A two-helix minibinder at the Trp65 site of an SGNH hydrolase-type esterase

The most distinctive residue of this site is Trp65, a large aromatic side chain on a helix of the target, an SGNH hydrolase-type esterase domain-containing protein from Aerococcus. Near it lie Ser10 and His154, the positively charged Lys14, the negatively charged Glu37, and a loop running from Val30 to Ser33. Both the structures and the binding outcomes described here were computed; no laboratory measurement of affinity supports them.

Target sequence: MAGLLFYGHSVLAKFPFAQIGNVKIDNRAVSGSIAEEGYDMLIKNNDLSEDYDTILLMYGINELWQGLGIENPTYWIEKNIEYFNKHYPESQLILSLVMRNLREDPSVSNVLIDRLNDELRQFDNKYSLTYWDWQGFYDVNNYCRPELTIEGVHLTQAGYQLLAEGIEKTIRRGAK

Starting binder: MNVDGLTLEEMKKVADYYEELVEKRGEPSIELDKIGYLVYRHRKAAEEGNIEEAREAAREIVERAEAYF

Predicted starting complex, target first:
């Protein structure tokens, strides 16, 4: 069934709803995954649907946590984008930025996150993308609001509710 | 569990088992994500025929999972 594909790591994998609005989710996210793993799954014998209205791609945080630097996720996220553009040219492709971390005791450096997000923003020069930029998740100083996250990466119940609402608005904003 | 005596097929079963446990947990955590990444590392090493790396990843899976679960 056509719908919304979730492709990414544990934040998507643990998404608690089966749909957003009236759009059903085909959740193919894998906890702990990096974009290279995502690409490997695409080029092997994948069983994805023939089409999707929307694809949400969310990678980056695990590469930073594993110490792989900025270049690795930049390269492999682009490989995923290229695949989806080639094989799903009619789909709306939403690229998630990496959520910025907490002010106190950040589990991943916000400097690294910002640098990766700067690279991800450049993909708009090469690809038709809609970005999920975590609007509503940050305080006045641009740190993740502590009530929305468990430890700066994973979301609370309130965080997931806000994410679901934000994705729905992002889909509407990027409607062809 | 000691993975030094396991065959590649047996290590795969261990990795598959813990991947299932990770994906079935409702509450996410960074530690669960680390286990998930190690499952990928194990599988990739196994596919490339790098038995020593595959076993090291399997050892790390078991160590982390036994401490976590």
């Amino acid at each position: 069934m056509a719908g919304l594909l979730f492709y990414g790591h544990s934040v998507l994998a643990k998404f608690p709803f089966a749909q957003i609005g009236n759009v059903k989710i085909d959740n193919r996210a894998v906890s702990g995954s990096i974009a290279e793993e995502g690409y490997d799954m695409l080029i092997k014998n994948n069983d994805l649907s023939e089409d999707y209205d929307t694809i949400l791609l969310m990678y980056g945080i695990n590469e930073l946590w594993q110490g792989l630097g900025i270049e690795n996720p930049t390269y492999w996220i682009e490989k995923n984008i290229e695949y989806f553009n080639k094989h799903y040219p009619e789909s709306q492709l939403i690229l998630s930025l990496v959520m910025r971390n907490l002010r106190e005791d950040p589990s991943v450096s916000n400097v690294l996150i910002d640098r990766l997000n700067d690279e991800l923003r450049q993909f708009d020069n090469k690809y038709s993308l809609t970005y999920w930029d975590w609007q509503g998740f940050y305080d006045v100083n641009n740190y993740c609001r502590p009530e929305l996250t468990i430890e700066g990466v994973h979301l609370t119940q309130a965080g997931y509710q806000l994410l679901a609402e934000g994705i729905e608005k992002t889909i509407r904003r990027g409607a062809k | 569990m000691n993975v030094d005596g396991l065959t590649l097929e047996e290590m795969k079963k261990v990795a598959d088992y813990y991947e299932e446990l990770v994906e079935k947990r409702g509450e996410p955590s960074i530690e669960l994500d680390k286990i998930g990444y190690l499952v990928y590392r194990h599988r990739k090493a196994a596919e490339e025929g790098n038995i020593e790396e595959a076993r090291e990843a399997a050892r790390e899976i078991v160590e982390r999972a036994e401490a976590y679960f």

The binder has 69 residues. Its helix 1, a short loop around Pro28 and its helix 2 supplied the contacts discussed below. The starting design was the first parent, and each variant was compared with the parent of the moment.

The first variant carried I30T and K34E, both on binder helix 2. Ile30 had packed against the target's Trp65 and Glu151, while Lys34 only grazed Gln66. Predicted affinity fell sharply, and the parent was kept. The model gave no reliable placement for the variant, so its new contacts cannot be read. Threonine is smaller and more polar than isoleucine, which may have suited Trp65 less well, but the two mutations were not separated.

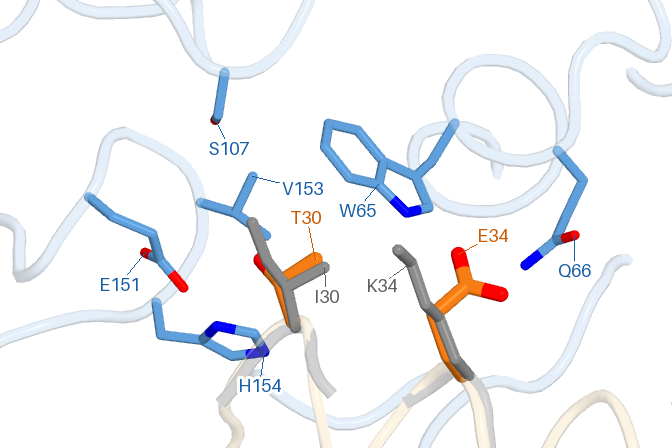
I30T and K34E, with the old side chains in gray, the new ones in orange and target residues including Trp65, Gln66 and Glu151 in blue; the variant is laid onto the earlier design's pose. In every panel, a dashed line is a polar contact in that particular model; the text goes by what most predictions agree on, which may be fewer bonds.

The next variant combined V22R on helix 1 with D33L on helix 2. The backbone of Val22 had hydrogen-bonded to the target's Lys14. Asp33 had hydrogen-bonded to Ser10, His154 and the backbone of Gly32. This variant was predicted to bind more weakly, so the parent stayed. Its binding position was uncertain. Leucine cannot form side-chain hydrogen bonds, a likely handicap beside those polar partners, though V22R may also have contributed.

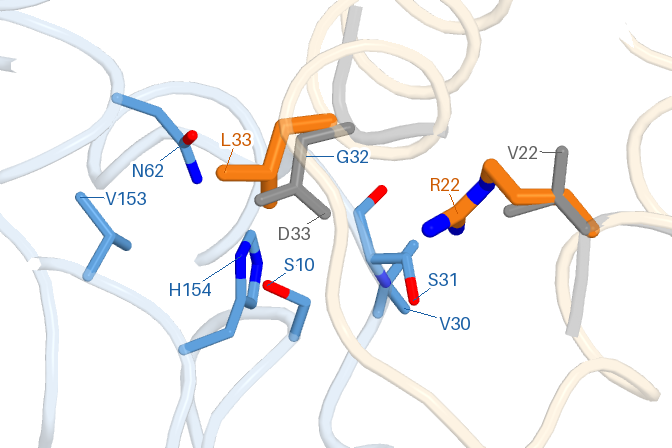
V22R and D33L near the target's Ser10, Gly32 and His154, with the variant laid onto the earlier design's pose.

Three mutations came next: E23D, D33P and K34I. Glu23, on helix 1, had used its backbone to hydrogen-bond to the target's Lys14 and its side chain to reach the backbone of Ser31. Asp33 held the polar contacts just described, and Lys34 lay at the edge of Gln66. The combination was predicted to be strongly deleterious and was not carried forward. No dependable interface emerged. Proline tends to disrupt a helix and also lacks aspartate's charge, so D33P is a plausible culprit, not a proven one.

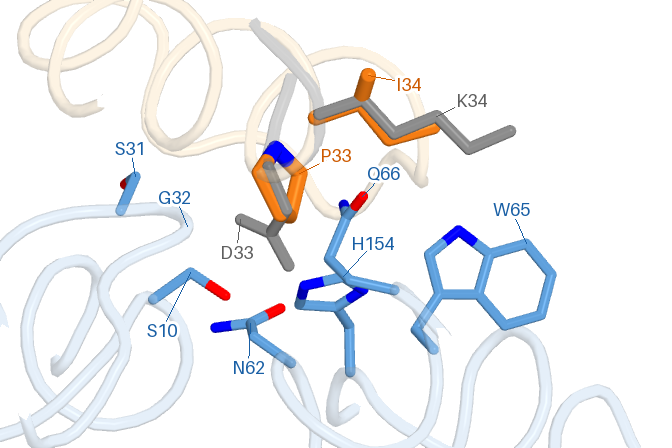
D33P and K34I near the target's Ser10, Gly32, Gln66 and His154, with the variant laid onto the earlier design's pose.

Another variant joined E23I, I30V and Y37N. Glu23 and Ile30 had the contacts already given; Tyr37, on helix 2, had packed against the target's Ile34 and Gln66. It proved a much poorer predicted binder than the parent, which was retained. The variant had no trustworthy pose. Isoleucine at position 23 could no longer offer a side-chain hydrogen bond to the Ser31 backbone, which may be part of the loss, but the shares of the three mutations are unknown.

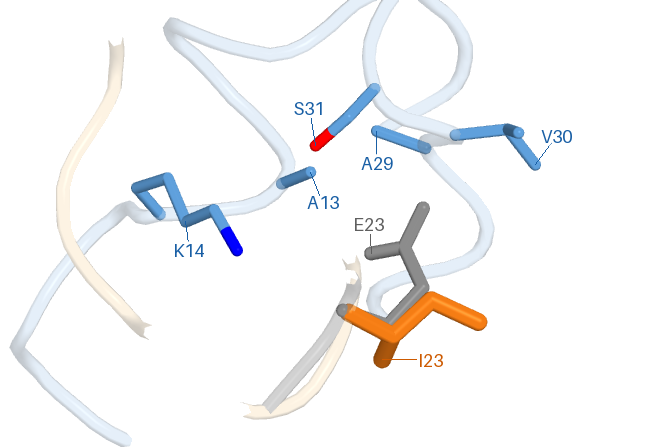
E23I near the target's Lys14, Val30 and Ser31, with the variant laid onto the earlier design's pose.

Farther along helix 2, R43K and E47D were made together. Arg43 had no steady contact with the target, whereas Glu47 formed a salt bridge with the target's Lys44. The pair was predicted to be essentially neutral, and the parent was kept. Lys43 still made no steady contact, and Asp47 lay only at the fringe of Lys44. Both mutations preserved charge, and the weakened salt bridge seems to have mattered little.

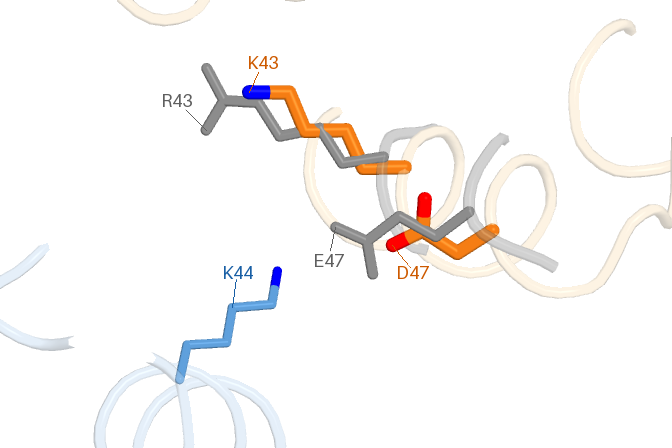
R43K and E47D, with the target's Lys44.

A variant with P28N, S29G and Y37E then altered the loop and helix 2. Pro28 had packed on the target's Lys14 and His154, Ser29 had come close to Glu151 and His154, and Tyr37 had rested on Ile34 and Gln66. Predicted affinity dropped steeply, leaving the parent in place. The model could not place the variant with confidence. Y37E put a charge where an aromatic ring had lain against nonpolar Ile34, a probable cost, although the loop mutations cannot be excluded.

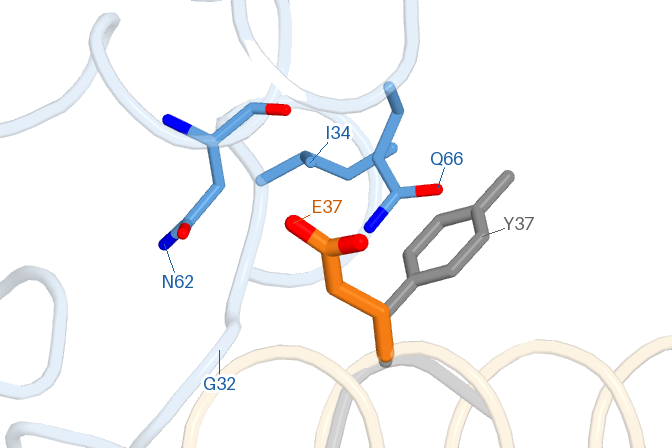
Y37E near the target's Gly32, Ile34 and Gln66, with the variant laid onto the earlier design's pose.

P28R and E47R were tested together. Pro28 had packed on the target's Lys14 and His154, and Glu47 had paired with Lys44. The variant was predicted to bind far more weakly and was set aside. Its pose was unreliable. Each arginine brought positive charge toward a target lysine, so repulsion is a reasonable inference for either site, but the two effects were not isolated.

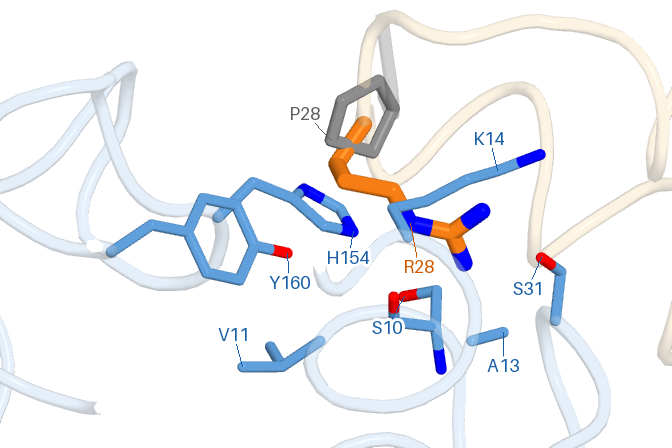
P28R near the target's Lys14 and His154, with the variant laid onto the earlier design's pose.

The following variant contained E19Y on helix 1 and K34L and Y40T on helix 2. Glu19 had slight contact with the target's Val30, and Lys34 with Gln66; Tyr40 had packed on Glu37 and hydrogen-bonded to Asp40. A large fall in predicted affinity followed, and the parent remained unchanged. No settled arrangement was found. Threonine is much smaller than tyrosine and may not have replaced its contacts, but any of the three mutations could have done harm.

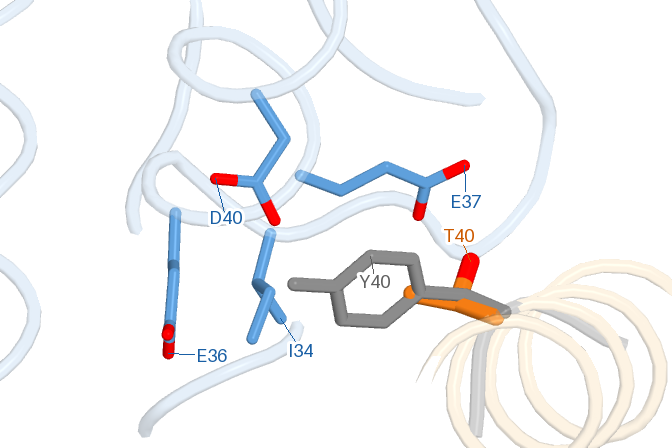
Y40T near the target's Glu37 and Asp40, with the variant laid onto the earlier design's pose.

K34R and Y37F were then combined. Lys34 had barely met the target's Gln66, and Tyr37 had packed on Ile34 and Gln66. This was a better predicted binder, and both mutations were carried into the new parent. Arg34 hydrogen-bonded to the backbone of Gly32, formed a salt bridge with Glu37 and packed on Gln66. Phe37 packed on Val30, Gly32, Ser33 and Glu37. Elsewhere, the binder's Ile30 gained contact with Val153, its Glu31 hydrogen-bonded to Trp65, and its Arg41 paired with Glu37. Arginine's positive charge and several hydrogen-bonding groups suit this setting, though the gain belongs to the pair as tested.

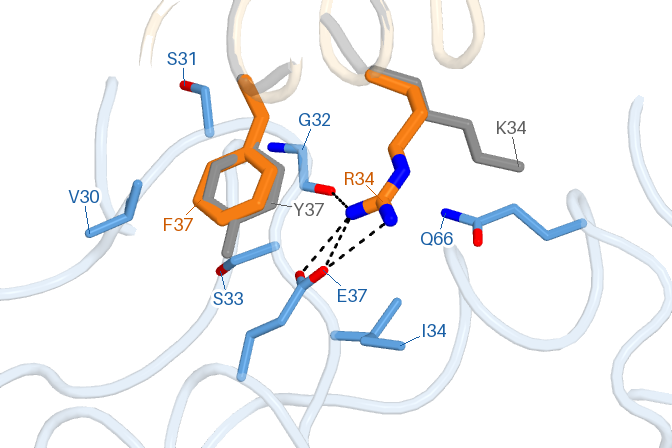
K34R and Y37F near the target's Gly32, Glu37 and Gln66, with the old binder laid onto the new pose.

From this parent, I30H and F37L were introduced. Ile30 packed on the target's Trp65 and Val153, and Phe37 on Val30, Gly32, Ser33 and Glu37. The change was predicted to be severely deleterious, so the parent was retained. The modelled contacts were too uncertain to interpret. Histidine is more polar than isoleucine, a likely mismatch with Val153, while leucine gave up the aromatic ring at position 37; either could have contributed.

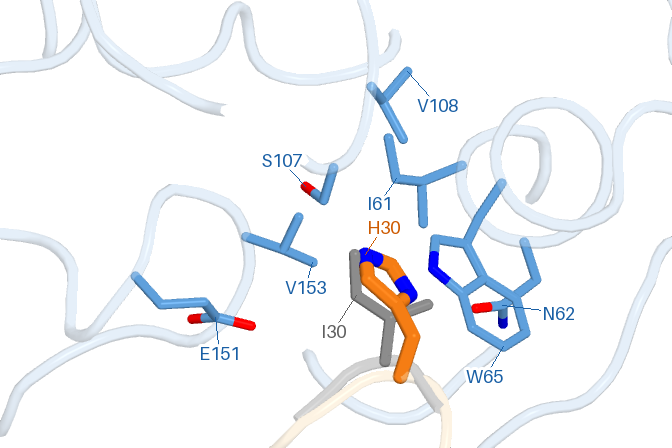
I30H near the target's Trp65 and Val153.

I30V and D33N formed the next pair. Ile30 had the same nonpolar contacts, while Asp33 in this parent hydrogen-bonded to the target's Ser10 and His154, formed a salt bridge with Lys14 and packed on Ser31. The variant was predicted to bind much more weakly, and the parent did not change. It lacked a convincing pose. Asparagine is close to aspartate in size but uncharged, so losing the attraction to Lys14 may explain some of the fall; the smaller valine may explain some too.

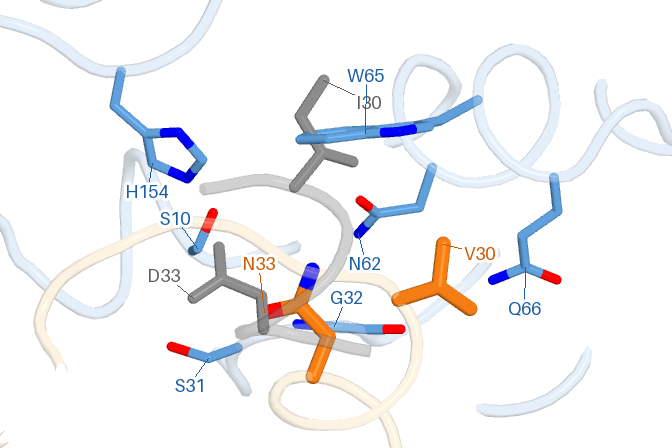
I30V and D33N near the target's Ser10, Trp65 and His154.

Next came E31D and R34P, both on helix 2. Glu31 hydrogen-bonded to and packed on the target's Trp65; Arg34 held Gly32, Glu37 and Gln66 as described. Predicted affinity fell heavily, and neither mutation was kept. The interface could not be modelled with assurance. Proline removed arginine's charge and is poorly suited to the middle of a helix, making R34P a likely contributor, but E31D was not tested alone.

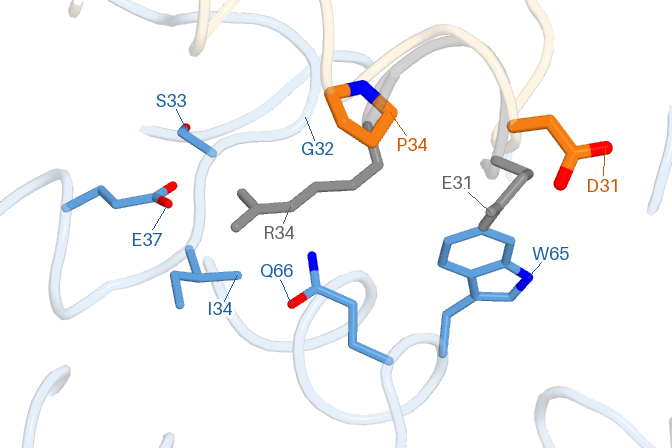
E31D and R34P near the target's Gly32, Glu37, Trp65 and Gln66.

P28A, S29H and R34S were made together. In this parent, Pro28 packed on the target's Ile150 and His154, Ser29 only brushed Glu151 and His154, and Arg34 kept its contacts with Gly32, Glu37 and Gln66. The result was a far poorer predicted binder, and the parent stood. Again, no firm pose was available. Serine has no charge to pair with Glu37, which may account for part of the loss; the loop mutations remain possible contributors.

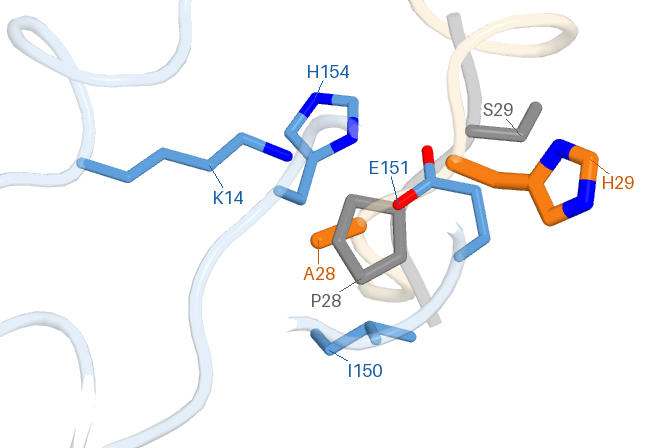
P28A and S29H near the target's Ile150, Glu151 and His154.

R25K, at the end of helix 1, was paired with P28E in the loop. Arg25 had no steady target contact in this parent, and Pro28 packed on Ile150 and His154. The variant was predicted to bind more tightly, and both mutations entered the new parent. Lys25 still made no steady contact. Glu28 kept the packing on Ile150 and His154, added packing on Lys14 and formed a salt bridge with it. Attraction between opposite charges is the likely benefit, although R25K was not tested separately.

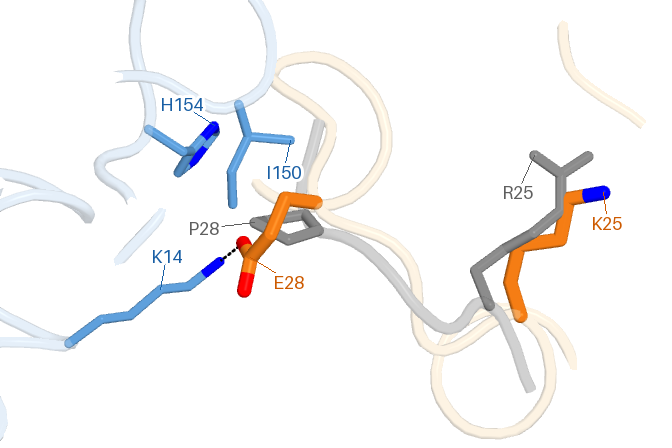
R25K and P28E near the target's Lys14, Ile150 and His154.

The new parent then received Y17F on helix 1 and I30L and Y40Q on helix 2. Tyr17 and Tyr40 had no steady target contact in this parent, while Ile30 packed on Trp65 and Val153. Predicted affinity rose, and all three mutations were carried forward. Phe17 and Gln40 remained without steady contacts, whereas Leu30 packed on Ile61, Trp65, Val153 and His154. Leucine's nonpolar side chain suits this patch and its wider contact may have helped, but the variant does not isolate that effect.

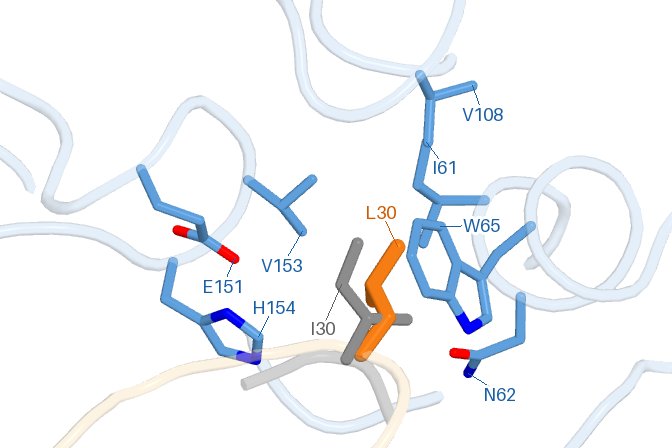
I30L near the target's Ile61, Trp65, Val153 and His154.

A further variant carried E28D and E31I. Glu28 paired with the target's Lys14 and packed on Ile150 and His154; Glu31 hydrogen-bonded to and packed on Trp65. Together the mutations were predicted to be neutral, so the parent was kept. Asp28 preserved all of Glu28's listed contacts, as its matching charge would allow. Ile31 kept only the packing on Trp65; the binder's Arg34 gained contact with Trp65, while Leu30 lost Ile61.

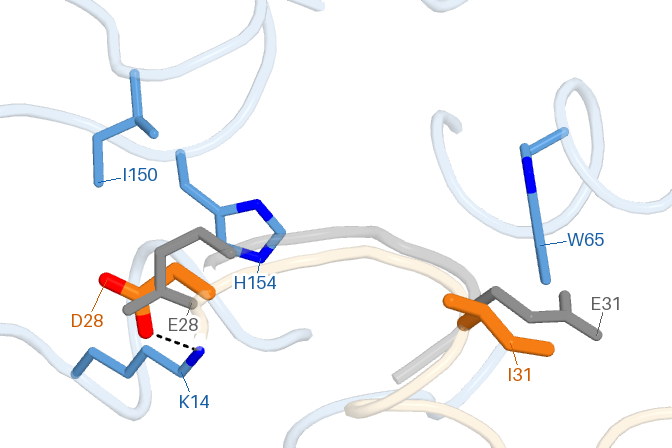
E28D and E31I near the target's Lys14, Trp65, Ile150 and His154.

The best design overall was therefore the parent carrying R25K, P28E, K34R, Y37F, Y17F, I30L and Y40Q. It was predicted to bind far more tightly than the starting design, with a confidently modelled interface.

Final binder: MNVDGLTLEEMKKVADFYEELVEKKGEESLELDRIGFLVQRHRKAAEEGNIEEAREAAREIVERAEAYF

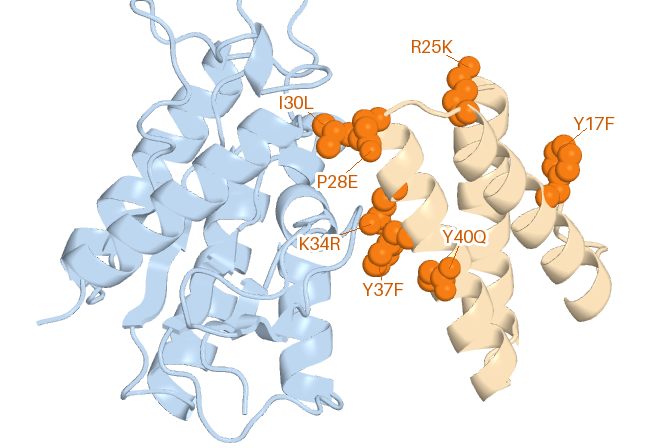
The whole final complex, with the target in pale blue, the binder in pale orange and the side chains that differ from the start as orange spheres.

What this target wants, according to the predictions, is a helix 2 that combines nonpolar packing with well-placed charge. Position 30 favors a large aliphatic side chain, leucine or isoleucine, against Trp65 and Val153; variants with threonine, histidine or valine there all fared badly, always alongside other mutations. Position 37 favors an aromatic ring, with phenylalanine in the best design, and variants with asparagine, glutamate or leucine lost heavily. Position 34 favors arginine, facing Glu37, Gly32 and Gln66.

Aspartate at position 33 should be kept for Ser10, His154 and Lys14: leucine, proline and asparagine each appeared in a weaker predicted binder, though never alone. Position 28 favors a negative charge opposite Lys14, supplied by glutamate or, apparently equally well, aspartate; arginine there is best avoided. Position 31 seems more tolerant, since isoleucine appeared in a neutral pair. Proline within helix 2 is a poor prospect. Because most mutations were tested in combination, these are preferences to test one at a time, not settled rules.